Tuning a minibinder against PFDN2

The starting design is a 90-residue helical minibinder that lays its second and third helices against the PFDN2 protein from Alveolata. All structures here are models, and each gain, loss or tie in binding is computed rather than measured.

Target sequence: MAESSKEELTPQQVQATYQQIEKECSVMINKIAELEQELNEHALVIKAFDKVDSTRRCFRMVGGVLVERTVAEVRPAVESNLEKIQQAVNQLQEQLKKKTEQRTQFIQKYNLNQQKQAAPTPAPEADASSKGGGSVLV

Starting design: MEEEIEEFLKFYREKLELLREVAAGKKRMSKDEVIDIFLEFASFFEYFMKKLREMPANSKEARKFKKKVREMFREALRLFFEIIDEMDES

Predicted structure:
């Protein structure tokens, strides 16, 4: 290989890059699930506030000090947090979509589905053992 | 922080058990008292979640306590709606 652009990646580099893409997808999926749980919690708090008189006392922590507020004063902050979490979910979902497309293109470019099928198949492992280059029939 | 959170969990476990008994019909509680208990939970939930987010993101202790605090608050929410919806129907 004279230049990397023609041959691009070694088999080790292909595998490492694929594993990194898979890891990044997994991290984003887990983060989205976590944020969706937070969305549900904030939505439930807002729904609970609908059953409470807006002048009712509740407390809010400001700078580590418990400060008396009303439901009317706290509700906008909870709603703002909900909106921010929703925006973060939307951004991560878009990023995950792009990364998943990258993964698909990478799989197609390097025929990684063939490598995956070959790795888990016991019959090809036996046949691979007989093909030389360190392969031996059982 | 671990001690502070554990004191919160111990203190509010008794309040959750009280709410469970009300939801089961084993105790009577006014709507105002149920609301007061819930609002107290919400205030301490916000406090501890804020403090836990200020800890290093990869802290196993922060993750452990976030899970415990969230589980307790989710149960308080569930009990709140179960009790209040039943009171509103009667």
């Amino acid at each position: 290989m004279a230049e990397s652009s023609k041959e691009e990646l070694t088999p080790q580099q292909v595998q490492a890059t694929y594993q990194q893409i898979e890891k990044e997808c997994s991290v984003m999926i887990n983060k989205i699930a976590e944020l969706e749980q937070e969305l549900n919690e904030h939505a439930l708090v807002i729904k609970a506030f609908d059953k409470v008189d807006s002048t009712r006392r509740c407390f809010r922590m400001v700078g580590g000090v418990l400060v008396e507020r009303t439901v009317a004063e706290v509700r906008p902050a909870v709603e703002s947090n909900l909106e921010k979490i929703q925006q973060a979910v939307n951004q991560l979902q878009e990023q995950l979509k792009k990364k998943t497309e990258q993964r698909t293109q990478f799989i197609q470019k390097y025929n990684l589905n063939q490598q995956k099928q070959a790795a888990p198949t016991p019959a090809p492992e036996a046949d691979a053992s007989s093909k030389g280059g360190g392969s031996v029939l059982v | 922080m671990e001690e502070e959170i554990e004191e919160f969990l111990k203190f509010y476990r008794e309040k959750l058990e009280l709410l469970r008994e009300v939801a089961a019909g084993k105790k009577r509680m006014s709507k105002d008292e149920v609301i007061d208990i819930f609002l107290e939970f919400a205030s301490f939930f916000e406090y501890f979640m804020k403090k836990l987010r200020e800890m290093p993101a990869n802290s196993k202790e922060a993750r452990k306590f976030k899970k415990k605090v969230r589980e307790m608050f989710r149960e308080a929410l569930r009990l709140f709606f179960e009790i209040i919806d039943e009171m509103d129907e009667s």

The site consists mainly of a target helix and neighbouring strands. From binder helix 2, Leu39 sits among target Phe49, Cys58 and Val71, Tyr47 rests on target Met61, and Asp32 and Asp36 pair with target Arg56. Helix 3 covers target Leu44, Val45 and Ala48 with hydrophobic side chains, flanked by salt bridges to target Glu38 and Glu41 at one end and Lys51 at the other. Residues belong to the binder unless marked as the target's.

The first mutant combines Phe38→Tyr in helix 2 and Phe73→Tyr in helix 3, where the original rings touch target Ala48 and Val45, respectively. Predicted affinity falls sharply, and no reliable complex emerges. Burying a hydroxyl against these nonpolar residues is probably costly, though either mutation could be responsible.

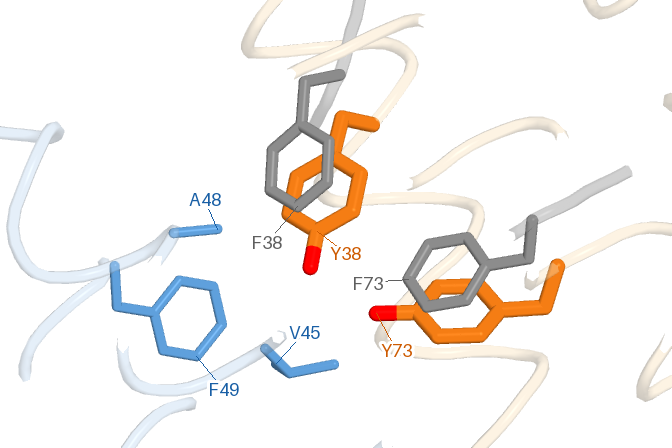
Phe38→Tyr and Phe73→Tyr near target Val45, Ala48 and Phe49, with old side chains gray, new ones orange and target residues blue. Here and below, any dashes link polar atoms that lie close in one sampled model; the discussion ignores those that don't recur across predictions.

Glu40→Met changes a helix 2 residue with no lasting hold on the target. The mutation is predicted to be harmless, but is not kept. Methionine finds no partner either, which likely explains the tie.

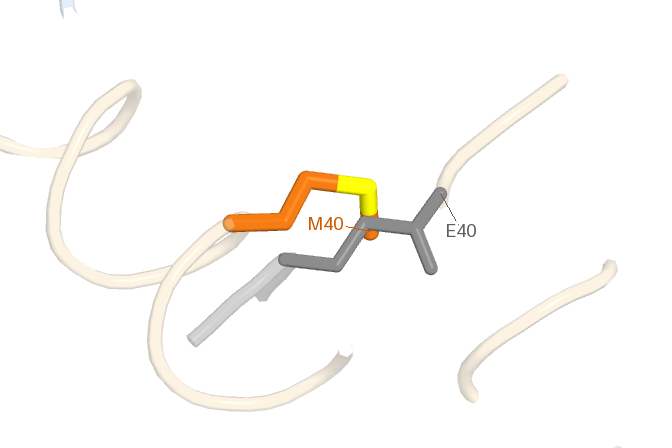
Glu40→Met, with no target residue near enough to draw.

Leu39→Phe enlarges the helix 2 side chain nestled among target Phe49, Cys58 and Val71. Computed binding goes up, making this the best design so far. The ring keeps those partners and adds target Val52, suggesting that it fills the hydrophobic hollow between helix and strand more completely. Elsewhere, Asp36 gains a salt bridge to target Arg57 and Phe45 meets target Glu41, while Ser43 loses its hydrogen bond to the backbone of target Phe59.

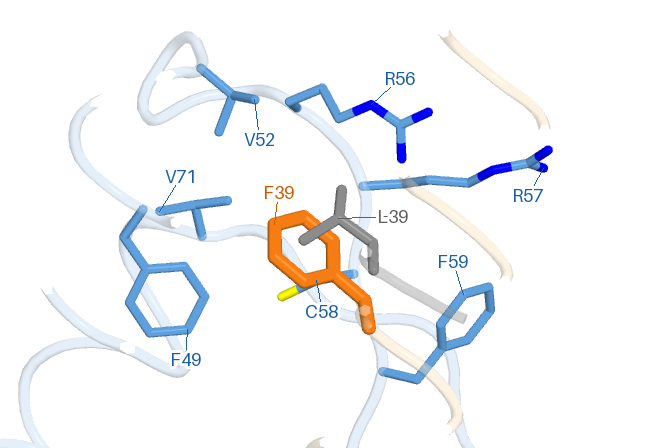
Leu39→Phe among target Phe49, Val52, Cys58 and Val71.

On that background come Glu46→Ala, Arg74→Ser and Phe81→Leu. Glu46 in helix 2 hydrogen-bonds to target His42 and Asn81; in helix 3, Arg74 grazes target Gln37 and Glu41, and Phe81 covers target Lys47, Ala48 and Lys51. The mutant ranks far worse and cannot be placed with confidence. Shortening all three may remove too much contact at once.

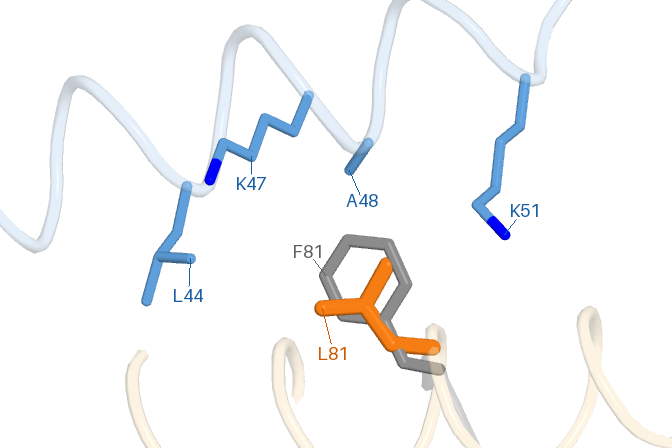
Phe81→Leu beside target Leu44, Lys47, Ala48 and Lys51.

Phe44→Asn replaces a helix 2 ring that leans on target Met61. It is predicted to be very harmful. Asparagine hydrogen-bonds to that methionine's backbone, but Asp36 loses its bridge to target Arg57 and Ser43 its contact with target Phe59. The new bond seems a poor exchange for hydrophobic bulk.

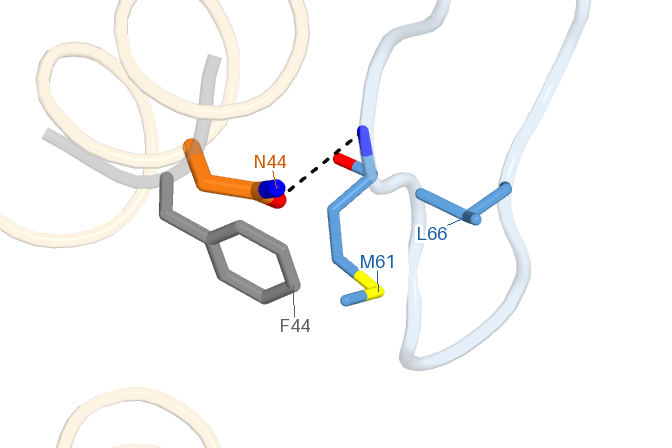
Phe44→Asn with target Met61 and Leu66.

Asp36→Glu is paired with Asp88→Gln. Asp36 bridges to target Arg56 and Arg57 and touches target Phe59, whereas Asp88, at the end of helix 3, only brushes target Lys51. Predicted affinity falls steeply, leaving the binder's placement uncertain. The extra methylene at position 36 may spoil a close fit to the arginines, but neither mutation is tested alone.

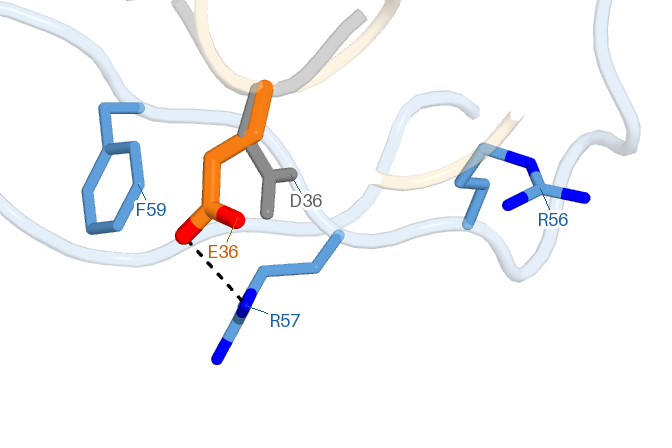
Asp36→Glu near target Arg56, Arg57 and Phe59.

In helix 2, Phe45→Ser replaces the ring lying against target Glu41. Computed binding goes down. Serine makes no consistent contact, and although Phe44 now reaches target Leu66, that apparently does not make up for the lost surface.

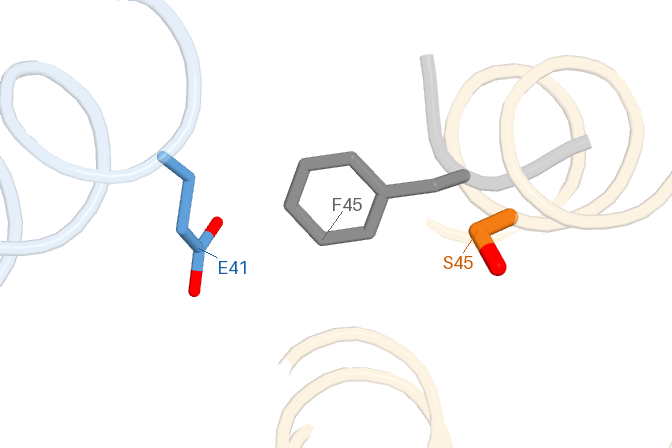
Phe45→Ser beside target Glu41.

Phe39→Val shrinks the residue in the hydrophobic hollow, while Leu77→Lys puts a charge where helix 3 touches target Leu44. The mutant is predicted to bind far worse, with no dependable arrangement on the target. An underfilled hollow and a lysine on nonpolar surface are both plausible causes.

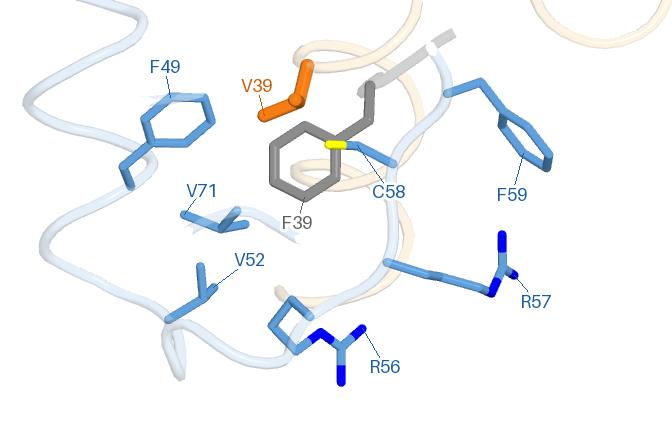
Phe39→Val among target Phe49, Val52, Cys58 and Val71.

Arg74→Glu reverses the charge of the side chain that skims target Gln37 and Glu41. Predicted affinity holds about level, and arginine stays. The glutamate hydrogen-bonds to target Gln37 but lies against the like-charged target Glu41, so the two effects may cancel.

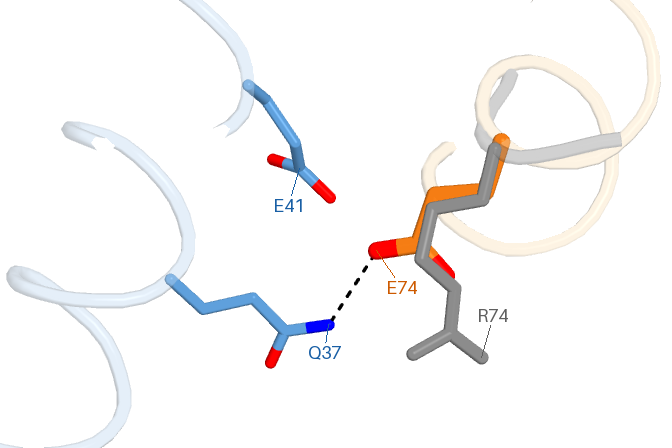
Arg74→Glu beside target Gln37 and Glu41.

Next come Ser43→Ala and Phe81→Glu. Ser43 in helix 2 lies against target Phe59 and Arg60, and Phe81 spans target Lys47, Ala48 and Lys51. The mutant ranks better, and both mutations are carried forward. Alanine keeps serine's partners, while glutamate makes only glancing contact with target Lys51. Phe8, Ala42 and Glu46 now rest on target Met61, Val45 and His42, respectively, though Phe44 leaves target Met61 and Asp85 loses its bridge to target Lys51. Alanine may suit a helical site where serine's hydrogen bond was already gone, and glutamate may suit the nearby lysines; their contributions cannot be separated.

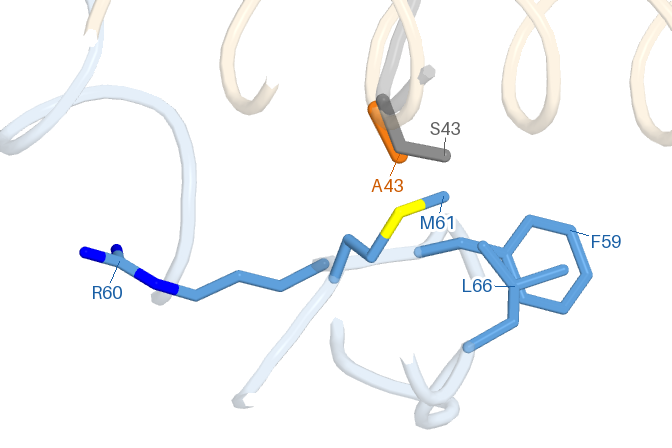
Ser43→Ala near target Phe59, Arg60, Met61 and Leu66.

Asp36→Ser, Phe45→Leu and Arg70→Tyr are made together. Asp36 holds target Arg56 and Arg57, Phe45 touches target Glu41 and His42, and Arg70 in helix 3 bridges to target Glu38 and Glu41. Computed binding goes down a long way, and the complex is no longer well defined. Removing charge pairs at both ends of the interface is the likely reason.

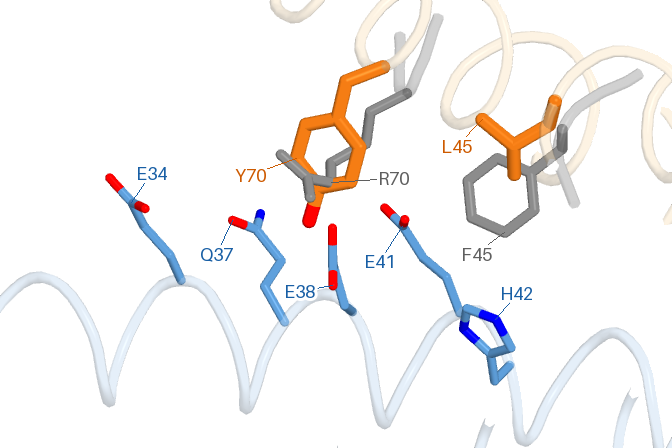
Arg70→Tyr and Phe45→Leu near target Glu34, Gln37, Glu38, Glu41 and His42.

Phe39→Val and Phe73→Tyr now appear in one mutant. Phe39 touches target Phe59 as well as its earlier partners, and Phe73 lies on target Glu41 and Val45. The combination is predicted to be very harmful and yields no trustworthy model. This again fits a need to fill the hollow or to keep position 73 nonpolar, without telling us which matters more.

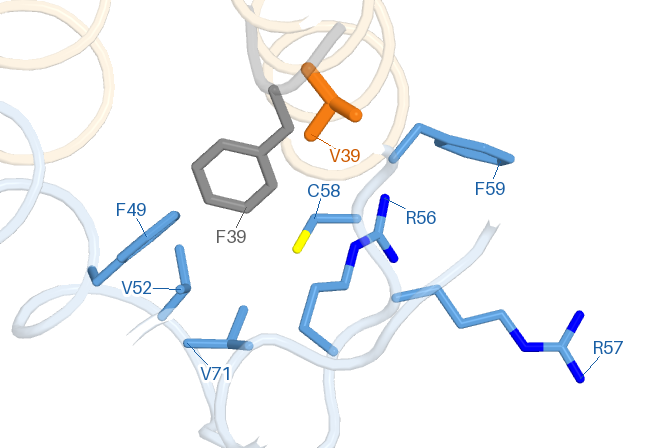
Phe39→Val with target Phe49, Val52, Cys58, Phe59 and Val71.

Arg63→Ile alters a helix 3 residue that has no regular target partner. It ranks about the same and is set aside. Isoleucine is equally unengaged, as expected for a position outside the interface.

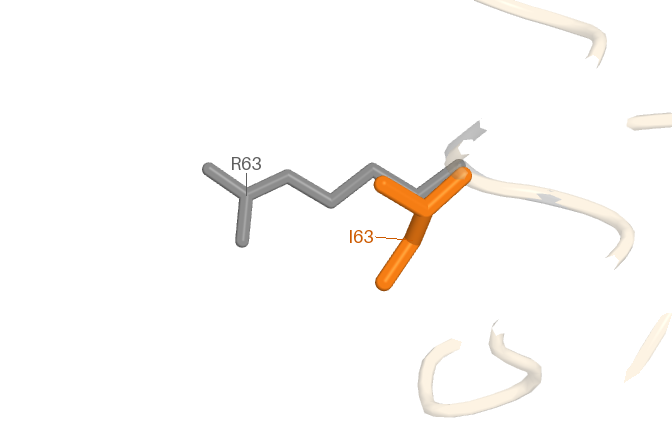
Arg63→Ile, with no target residue within drawing range.

Another mutant carries Glu46→Val, Tyr47→Ile and Arg70→Gln. Glu46 hydrogen-bonds to target His42 and Asn81, and Arg70 pairs with target Glu38 and Glu41. Tyr47 lies across target Met61, Gly63 and Gly64, hydrogen-bonding to the backbone of the last. Predicted affinity falls heavily, with no convincing placement. The loss of several polar links and a broad ring could account for it, in unknown proportions.

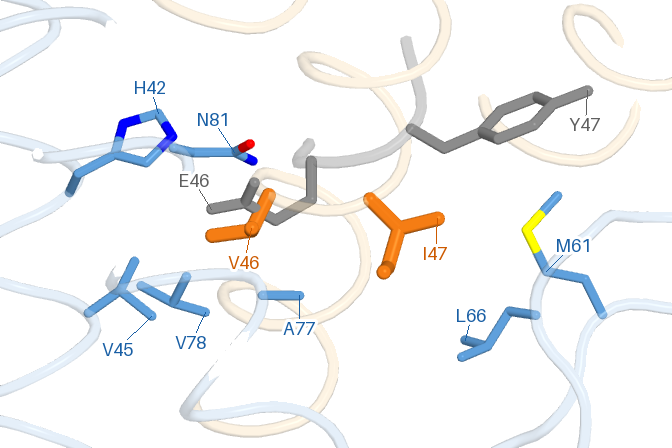
Glu46→Val and Tyr47→Ile near target His42, Met61, Val78 and Asn81.

Phe8→Lys, in helix 1, accompanies Tyr47→Phe. Both original rings touch target Met61, with Tyr47 also reaching the two target glycines. Computed binding is essentially unchanged, and neither mutation is kept. Phe47 covers the same residues without the hydrogen bond, Lys8 bonds to the backbone of target Gly64, and Phe48 meets target Met61. The tyrosine hydroxyl looks dispensable, although the lysine may be compensating.

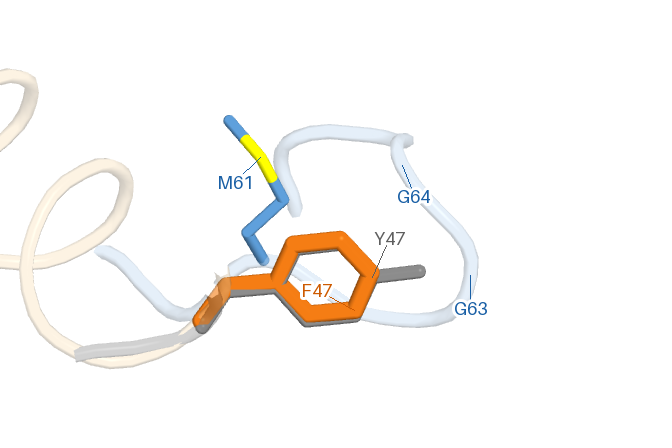
Tyr47→Phe beside target Met61, Gly63 and Gly64.

Tyr47→Val, on its own, puts a short branched side chain in place of the ring over target Met61, Gly63 and Gly64. It is predicted to bind far worse. Valine reaches only the methionine, and Phe8, Phe39 and Ala42 each give up a contact. A flat ring probably covers the exposed glycine backbone in a way that valine cannot.

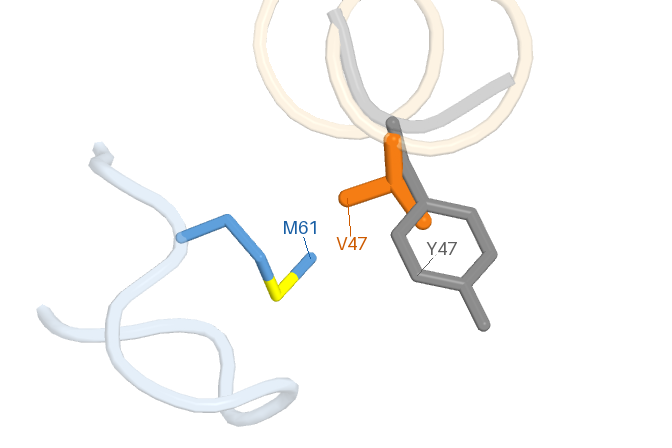
Tyr47→Val beside target Met61, with the old binder laid onto the new pose.

Glu46→Asp, Tyr47→Gly and Lys66→Ile follow. Glu46 contacts target His42, Val78 and Asn81, Tyr47 covers the methionine and glycines, and Lys66 in helix 3 pairs with target Glu34. The mutant ranks far worse, and the binder shifts on the target. Asp46 and Ile66 hold nothing consistently, and Gly47 scarcely meets target Met61. The missing ring is a likely contributor, and glycine may also weaken the helix.

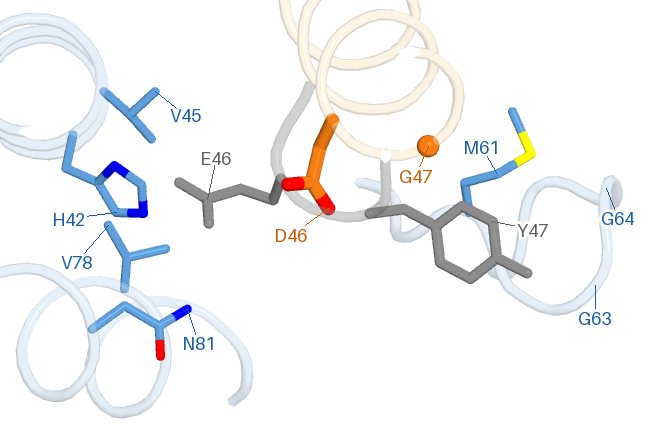
Glu46→Asp and Tyr47→Gly near target His42, Met61, Gly63, Gly64 and Asn81.

Phe8→Asn and Tyr12→Phe in helix 1 are combined with Leu77→Ala in helix 3. Phe8 rests on target Met61, Tyr12 grazes target Leu66, and Leu77 touches target Leu44. Predicted affinity rises, and all three mutations are kept. Neither new helix 1 residue engages the target, but Ala77 still touches target Leu44, now joined by Phe73. Phe44 returns to target Met61 and Arg70 gains a bridge to target Glu34, while Glu46 lets go of target His42. Smaller side chains may let the helices settle differently, though no single mutation can be credited.

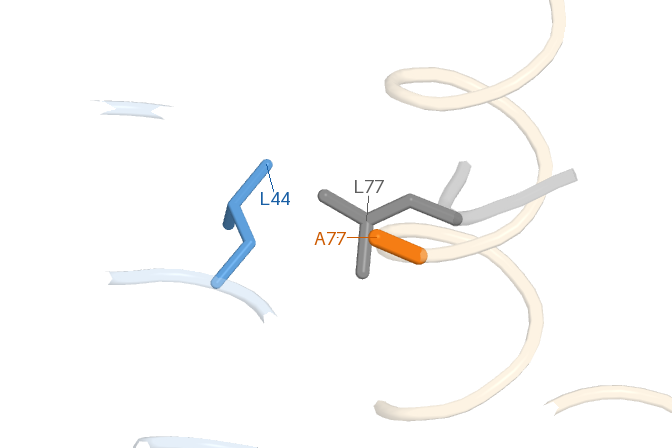
Leu77→Ala beside target Leu44.

Arg53→Lys changes a helix 2 residue that lies against target Glu38 and forms a salt bridge with it. The swap is predicted to be harmless, and arginine is retained. Lysine keeps the bridge with less packing, suggesting that either positive side chain will serve.

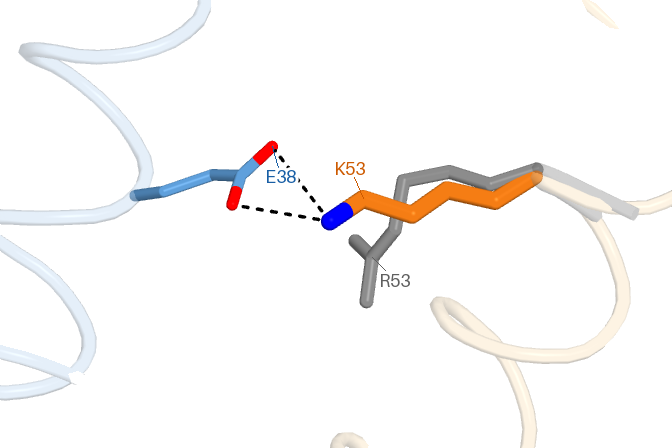
Arg53→Lys beside target Glu38.

The best design overall carries Phe8→Asn, Tyr12→Phe, Leu39→Phe, Ser43→Ala, Leu77→Ala and Phe81→Glu. It is predicted to bind far better than the start, and its interface is modelled with confidence.

Final design: MEEEIEENLKFFREKLELLREVAAGKKRMSKDEVIDIFFEFAAFFEYFMKKLREMPANSKEARKFKKKVREMFREAARLFEEIIDEMDES

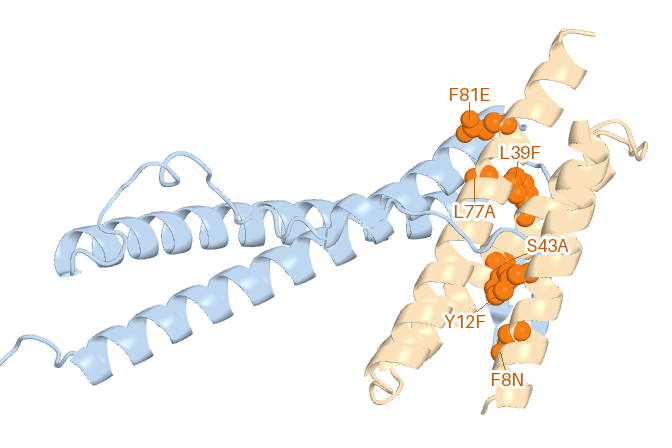
The whole final complex, with the target pale blue, the binder pale orange and the side chains that differ from the start as orange spheres.

For this target, the predictions favor an aromatic face on helix 2. The clearest evidence, from single mutations, supports phenylalanine at 39 in the hollow formed by target Phe49, Val52, Cys58 and Val71, with rings at 44 on target Met61, at 45 against target Glu41, and at 47 over target Met61 and Gly64. Combined mutations suggest that alanine suits 43 and 77, and that Phe38 and Phe73 are best left without hydroxyls.

Around that core, the predictions favor complementary charges: Asp32 and Asp36 facing the target's Arg56 and Arg57 patch, Glu81 and Asp85 facing target Lys47 and Lys51, and positive residues at 53, 66 and 70 facing target Glu34, Glu38 and Glu41. Positions 40, 63 and 74 tolerate the substitutions tried. The changes to avoid are small or polar replacements for the helix 2 rings and, less certainly, alterations to the salt bridges made by Asp36 and Arg70.